The target is a beta-lactamase-inhibitor-like, PepSY-like domain from a Verrucomicrobiota protein. Its binding site spans helices, strands and loops, and mixes hydrophobic side chains with many acidic ones. The starting design is a helical minibinder of 93 residues.

Target sequence: MPDLILNKDGEVAATLHHVTFDKVCNAYLGDIAFVAAPLGLQQLLERLEELVEDQVFSLVDEVQSSVDAYELTVRFSDGGSLRVYDLYVSKSGEFSFRVDR

Starting binder: MKKLEERLRKKMEELERVVGDRVVRFLRIMYFRIKRKYKKAKNSESKSDFKDEVVREFIFILRKEATVSRKNRAAYMKLIEILEKMKEEKEEE

The predicted pose of the binder on its target:
Amino acid sequence: MPDLILNKDGEVAATLHHVTFDKVCNAYLGDIAFVAAPLGLQQLLERLEELVEDQVFSLVDEVQSSVDAYELTVRFSDGGSLRVYDLYVSKSGEFSFRVDR
Amino acid sequence: MKKLEERLRKKMEELERVVGDRVVRFLRIMYFRIKRKYKKAKNSESKSDFKDEVVREFIFILRKEATVSRKNRAAYMKLIEILEKMKEEKEEE
């Protein structure tokens, strides 16, 4: 059973694979496969990656806040559930996110 | 490598407490991207190149932020100095 990203309604938005925690990033890292993510969320994540690639850092916070407004949660395969913050997804489908408040 | 990561973790936490999380978020994203880039190349030369690229990219971001934030400029410049010293240090693998 993979780790899951759930949308606000509790429906599965994505599956996570090869999940590890990185202390420098203060974040979980791994591979993500979208299942039924809202189109608006996917567009925001694509925009975020574009801003990061182009080093337009002044606009990143605004887009990140919009992603965070989706109130995603992670459900770990061991049963833990936590709110997701700072979700970032690369073009190659690698993710990072934080869970601290 | 663990020594580098622990030093970076500590310094990023210290910076976040002083300037807030915006700049640290950029640093974390860039660290993640560089780590992903070097995941494909797993030899001693790659590890030295990884450190050099992390230090170089962090300094670039911090210098850019120091030019636009008078309030936080000293904190950014302090970390830049530390990163420049790290670049010159030999690391145990």

All structures here are computed, and the effect of each sequence change is inferred from a prediction, never measured.

The binder's second helix makes most of the contacts. Its Phe26, Ile29 and Phe32 rest on a target surface that includes Leu29, Val52, Phe57, Val60 and Tyr88, while its arginines and a lysine pair with surrounding acids. The first helix lies by the target's Lys23–Val24 loop, and the third by the target's Gln55 and Phe57. Every swap below is in the binder, and each mutant is compared with its parent, the best design so far.

## Mutant 1: E5R/R22D/R36K/F60D

Per the model, E5R/R22D/R36K/F60D probably impairs recognition of the target severely. No reliable pose emerges. In the parent, the binder's Arg22 and Arg36 form salt bridges with the target's Asp61 and Glu94. Lysine keeps the charge at 36, but aspartates at 22 and 60 bring negative charge to an acidic site, a plausible source of trouble.

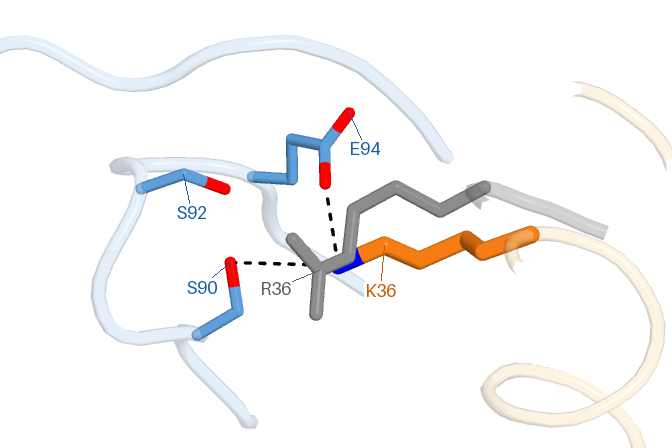
R36K near the target's Ser90, Ser92 and Glu94, with the old side chain gray, the new one orange and target residues blue. Only one of the repeated predictions is pictured each time, with dashes for its possible hydrogen bonds; a bond that most other predictions lack is treated as absent in the text.

## Mutant 2: R9S/R25F/R33A/I61M

All told, the R9S/R25F/R33A/I61M variant is predicted to bind far more weakly. The model cannot place it confidently. The parent's Arg25 pairs with the target's Asp61 and Asp86, while its Arg33 pairs with Glu49 and hydrogen-bonds to Tyr88. Phenylalanine and alanine can do none of this, which may explain the drop.

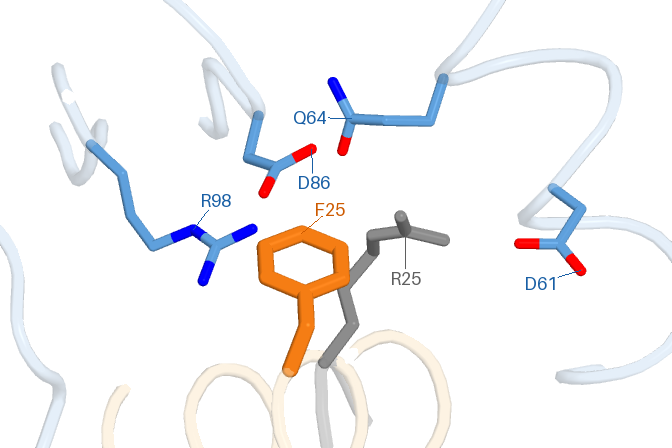
R25F beside the target's Asp61, Gln64, Asp86 and Arg98.

## Mutant 3: Y31L/K35L

The Y31L/K35L variant's predicted engagement with the target fades sharply. The binder's Tyr31 covered the target's Val24 and Cys25, but leucine reaches only Val24. The new Leu35 also settles on that valine, giving up lysine's salt bridge to the target's Asp22. The binder's Arg25 finds extra polar partners, apparently without making up the loss.

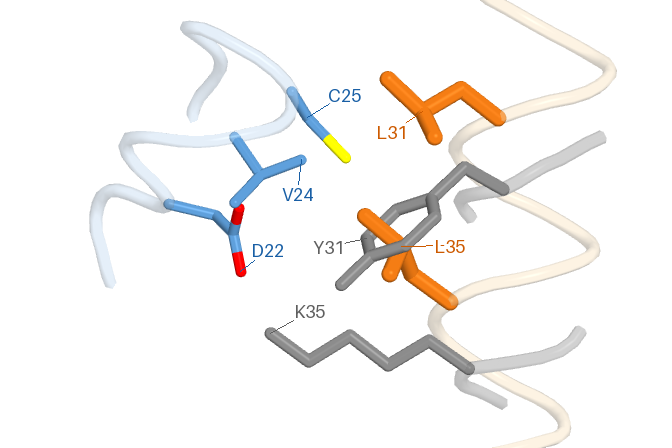
Y31L/K35L with the target's Asp22, Val24 and Cys25.

## Mutant 4: R9E/F60V

With R9E/F60V, predicted binding goes up. The binder's position 9, in the first helix, lies against the target's Lys23 before and after. Glutamate there removes a pairing of positive charges, a likely benefit even though no salt bridge appears. In the third helix, Val60 only grazes the target's Gln55, where phenylalanine rested against it. Either swap could be responsible, and both pass into the new parent.

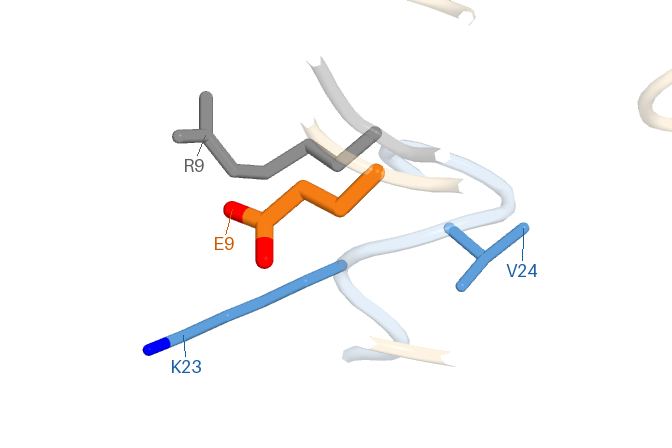
R9E next to the target's Lys23 and Val24.

## Mutant 5: E9D/F26K/F32W/K39H

Modeled next is E9D/F26K/F32W/K39H, which appears to impair binding greatly. Its pose is too uncertain to read. The parent's Phe32 nestles among the target's Leu29, Tyr88, Glu94, Phe95 and Ser96, where tryptophan may be too bulky. The binder also loses the ring of Phe26, which lay on the target's Phe57 and Val60, so the cause stays open.

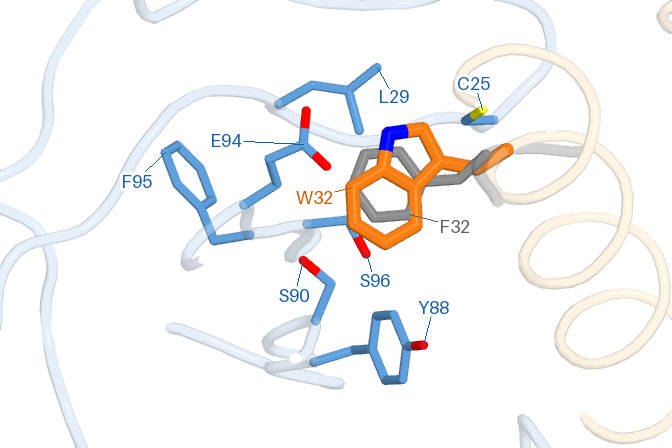
F32W among the target's Leu29, Tyr88, Glu94, Phe95 and Ser96.

## Mutant 6: M12H/R28A/Y31L/R36M

The model suggests that M12H/R28A/Y31L/R36M badly impairs recognition. No dependable complex is found. In the parent, Arg28 hydrogen-bonds to the backbone of the target's Val24 and lies along Cys25 and Asn26, with the binder's Tyr31 covering the same loop. Shrinking both probably loosens that hold. Met36 also cannot keep arginine's salt bridge to the target's Glu94.

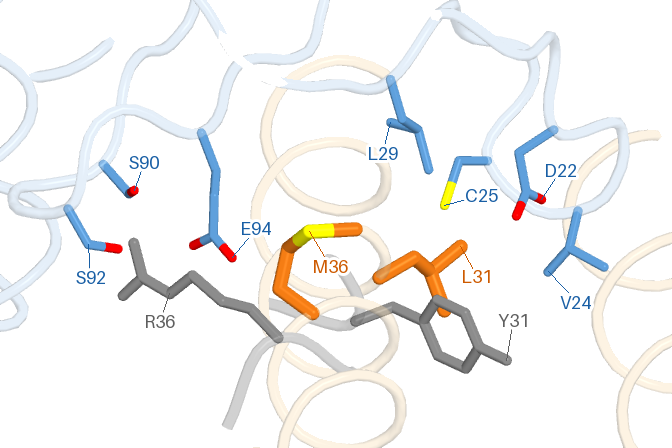
R36M and Y31L with the target's Val24, Cys25 and Glu94.

## Mutant 7: E5M/R22L

Overall, the E5M/R22L variant is expected to bind much more weakly. The binder's Met5 keeps the contact with the target's Val24 and removes a negative charge near Asp22, which looks harmless. Its Leu22 still meets the target's Asp61, but without arginine's salt bridge. A greasy side chain against a carboxylate may be costly, though the two swaps are not separated.

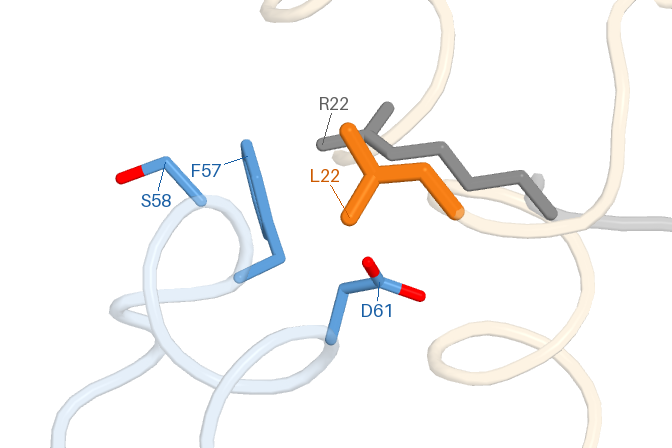
R22L beside the target's Phe57, Ser58 and Asp61.

## Mutant 8: F32N/R33Y

For F32N/R33Y, engagement with the target likely falls steeply. The model finds no convincing pose. Small, polar asparagine is a poor stand-in for the binder's Phe32 against the target's Leu29 and Tyr88. Tyrosine at 33 cannot reproduce the salt bridge to the target's Glu49. Either loss could matter.

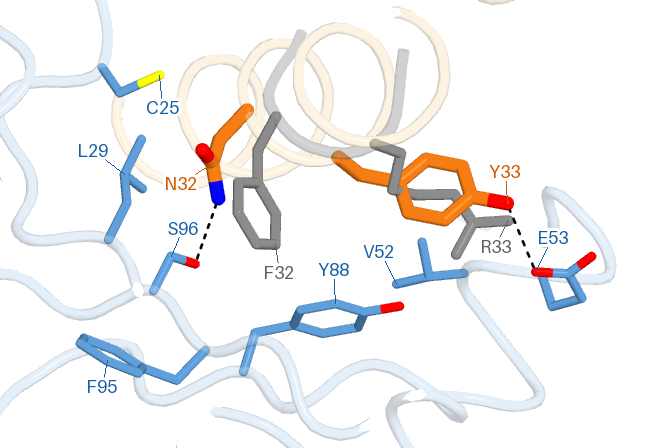
F32N/R33Y near the target's Leu29, Val52, Tyr88 and Phe95.

## Mutant 9: I29M/F32W/K35Y/R36H

With I29M/F32W/K35Y/R36H, predicted binding goes far down. Again the placement is unreliable. All four swaps fall along the second helix, reshaping the side chains that meet the target's Val52 and Tyr88 and replacing the charged partners of its Asp22 and Glu94. Tryptophan at 32 has now appeared in two much weaker predictions, though never alone.

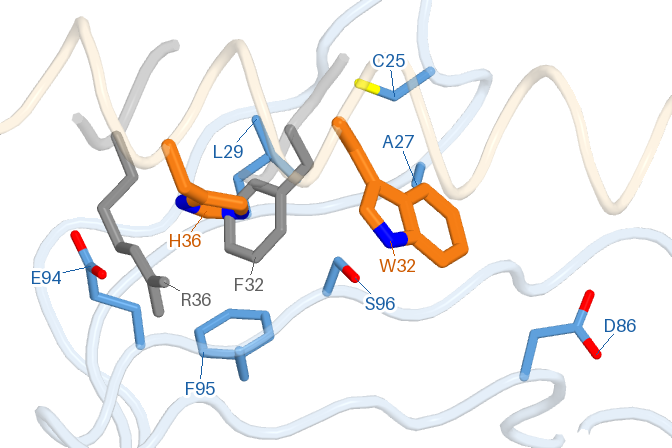
F32W and R36H with the target's Leu29, Glu94, Phe95 and Ser96.

## Mutant 10: M12W/Y31W/F32I/K35R

In the model, M12W/Y31W/F32I/K35R appears to impair binding heavily. The binder's Trp31 and Arg35 keep their predecessors' contacts, and Trp12 adds a hydrogen bond to the backbone of the target's Val24. Ile32, however, loses the target's Tyr88, Glu94 and Phe95, touching only Cys25, Leu29 and Ser96. A branched side chain probably cannot fill the space the ring did.

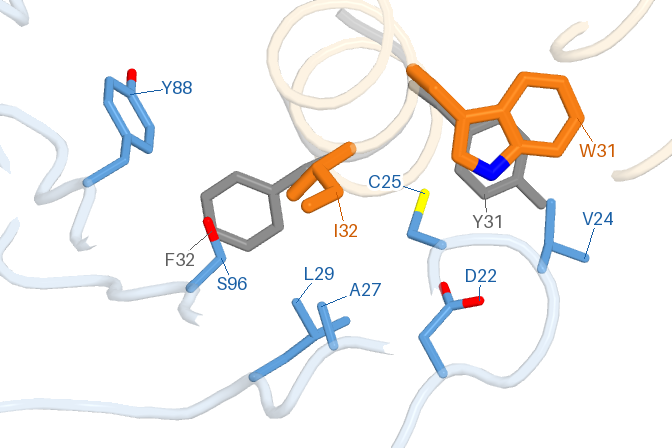
F32I and Y31W near the target's Val24, Cys25, Leu29 and Tyr88.

## Mutant 11: E9V/R22N/M30L/K35R

By the model's account, E9V/R22N/M30L/K35R probably weakens recognition. The binder's Val9 touches the target's Val24 as well as Lys23, and Arg35 keeps the salt bridge to Asp22. But Asn22 gives up the charge pairing with the target's Asp61, and Leu30 loses methionine's contact with Phe57. Those losses may outweigh the added packing.

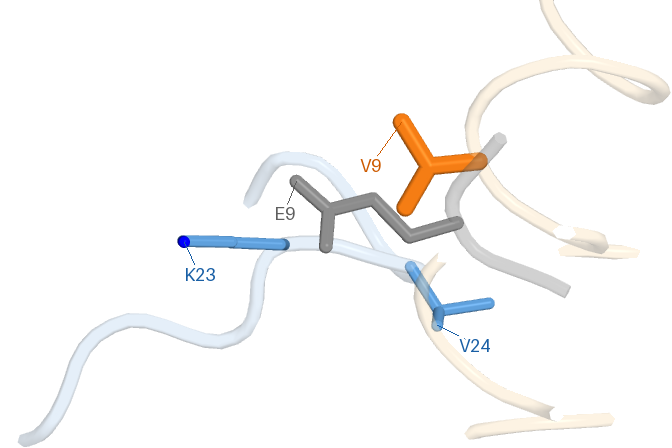
E9V against the target's Lys23 and Val24.

## Mutant 12: E5I/E9L/R36M/K39L

On balance, the E5I/E9L/R36M/K39L variant is computed to bind far more weakly. The binder's Ile5 loses touch with the target's Val24, and Leu9 shifts from Lys23 onto that valine. Met36 leans on the target's Glu94 without a salt bridge, while position 39 has no steady partner before or after. Replacing four charged residues with hydrophobic ones evidently buys little new packing.

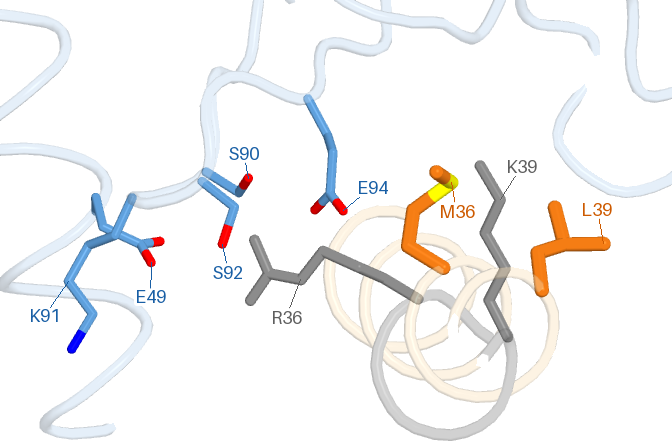
R36M and K39L near the target's Ser90, Lys91, Ser92 and Glu94.

## Mutant 13: F26V/R33A/K35N/V60H

The F26V/R33A/K35N/V60H variant's modeled engagement drops a long way. The binder's Val26 still meets the target's Phe57 and Val60. Ala33 merely brushes the target's Val52, abandoning Glu49 and Tyr88, and neither Asn35 nor His60 holds a steady contact. Losing the salt bridges from positions 33 and 35 together is a likely cause.

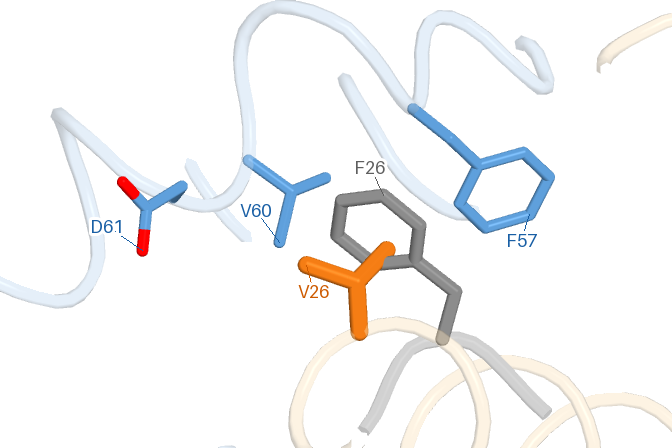
F26V beside the target's Phe57, Val60 and Asp61.

## Mutant 14: E9N/M12L

For E9N/M12L, expected binding goes down markedly. Yet the binder's Asn9 still rests on the target's Lys23, and Leu12 skims Val24 just as methionine did. Elsewhere, the binder's Arg28 comes near the target's Arg98, a like charge. The contacts do not explain a drop this large.

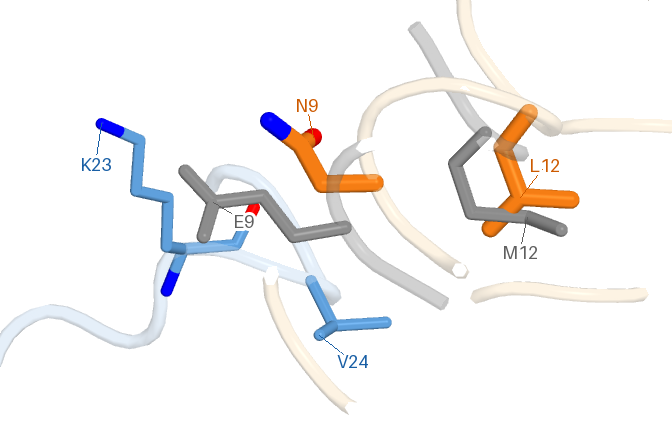
E9N/M12L by the target's Lys23 and Val24.

## Mutant 15: E9I/R22K/F26Y/R36M

The model's next case is E9I/R22K/F26Y/R36M, which appears to leave binding about the same. Two swaps are conservative: Lys22 keeps the salt bridge to the target's Asp61, and Tyr26 still covers Phe57 and Val60. The binder's Ile9 touches the target's Lys23 and Val24, and Met36 keeps only packing against Glu94. Acid at 9 and a salt bridge from 36 both seem dispensable here. The parent stays.

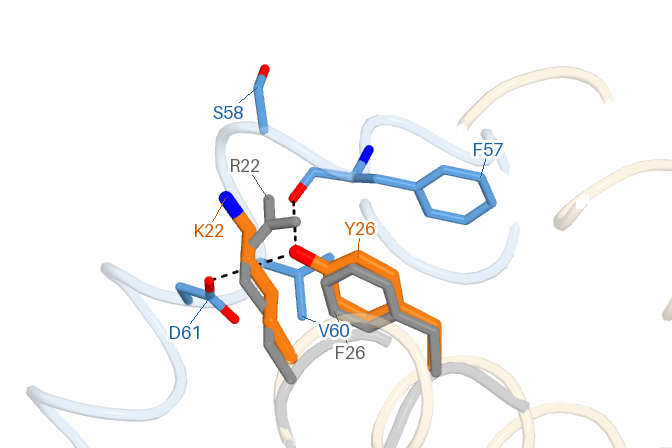
F26Y and R22K with the target's Phe57, Val60 and Asp61.

## Mutant 16: R36M/K64Q

Per the model, R36M/K64Q probably leaves recognition intact. Methionine again lies against the target's Glu94 without pairing charges, suggesting that a long side chain is enough at 36. The binder's Gln64 loses lysine's hydrogen bond to the backbone of the target's Gln55, at no evident net cost. The parent is unchanged.

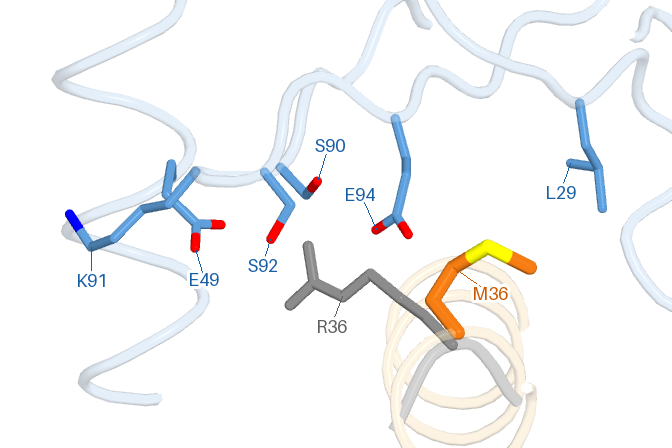
R36M near the target's Ser90, Ser92 and Glu94.

## Mutant 17: R22S/F26K/R36M/K64Q

All told, the R22S/F26K/R36M/K64Q variant is predicted to bind more strongly. The binder's Ser22 trades a salt bridge for a hydrogen bond to the target's Asp61. Lys26 keeps the packing on the target's Phe57 and Val60 and adds a hydrogen bond to the Phe57 backbone, as suits a long nonpolar stem with a polar tip. The binder's Glu16 also gains a salt bridge to the target's Arg98.

R36M/K64Q was neutral by itself, so the gain points to R22S and F26K, singly or together. It also suggests that F26K alone did not sink mutant 5. All four swaps enter the new parent.

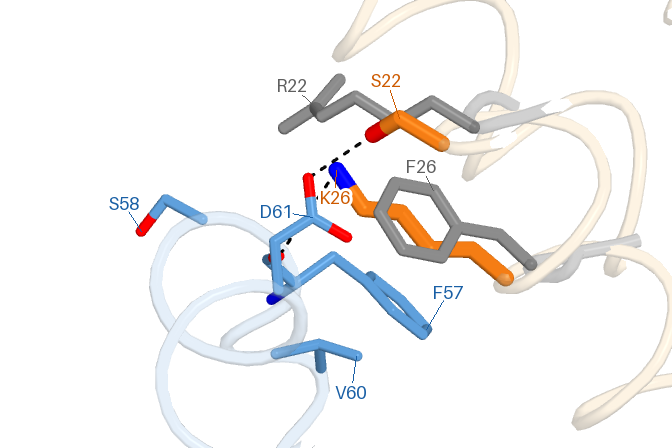
F26K and R22S beside the target's Phe57, Val60 and Asp61.

## Mutant 18: I29S/Y31R/M36A/Q64E

The I29S/Y31R/M36A/Q64E variant's engagement likely fades drastically. No trustworthy pose remains. The parent's Ile29 sits on the target's Val52 and Tyr88, its Tyr31 on Val24 and Cys25, and its Met36 on Glu94. Serine, arginine and alanine strip hydrophobic surface from all three spots, which probably undermines the second helix's fit.

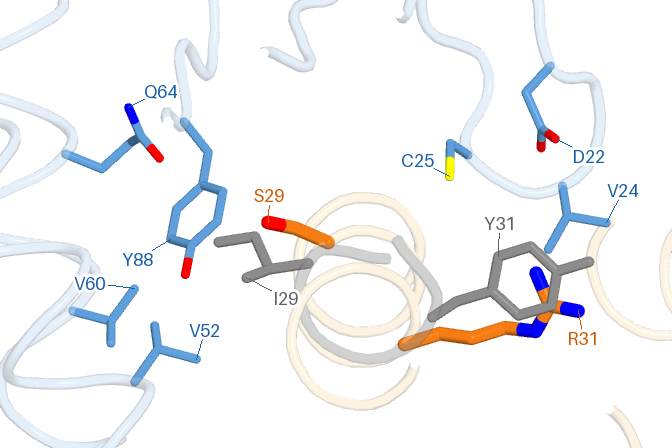
I29S and Y31R, laid onto the parent's pose, with the target's Val24, Cys25, Val52 and Tyr88.

## What the target wants

The best design overall is mutant 17, which carries R9E/R22S/F26K/R36M/F60V/K64Q relative to the start and has a confidently predicted interface.

Final binder: MKKLEERLEKKMEELERVVGDSVVRKLRIMYFRIKMKYKKAKNSESKSDFKDEVVREFIVILRQEATVSRKNRAAYMKLIEILEKMKEEKEEE

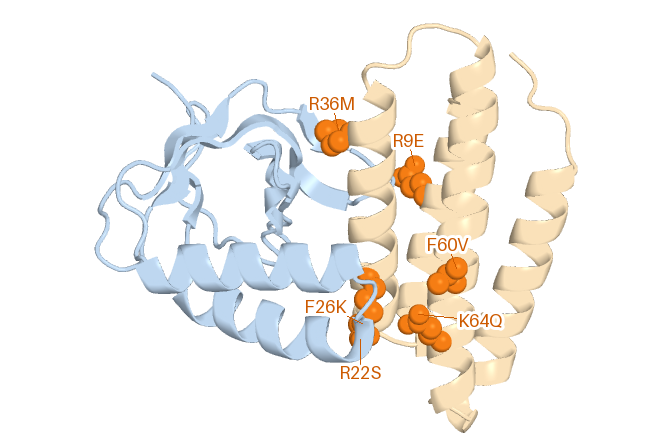
The final complex, with the target pale blue, the binder pale orange and side chains that differ from the start as orange spheres.

The predictions favor keeping the core of the binder's second helix: Ile29 on the target's Val52 and Tyr88, Tyr31 on Val24 and Cys25, and Phe32 among Leu29, Tyr88 and Phe95. Around it they favor long, basic side chains, with the binder's Arg25 meeting the target's Asp61 and Asp86, Arg33 meeting Glu49 and Glu53, Lys35 meeting Asp22, and Arg28 holding the loop backbone. Every mutant that altered one of these positions ranked lower, though always with other swaps present.

The edges allow more choice. The favored combination has glutamate at binder position 9 beside the target's Lys23, serine at 22 to hydrogen-bond with Asp61, and lysine at 26 to both pack and hydrogen-bond at Phe57. Methionine serves at 36, and the third helix accepts valine at 60 and glutamine at 64.

The predictions argue against resizing the binder's Phe32, trimming Ile29 or Arg33, putting acid or leucine opposite the target's Asp61, and trading charged residues wholesale for hydrophobic ones.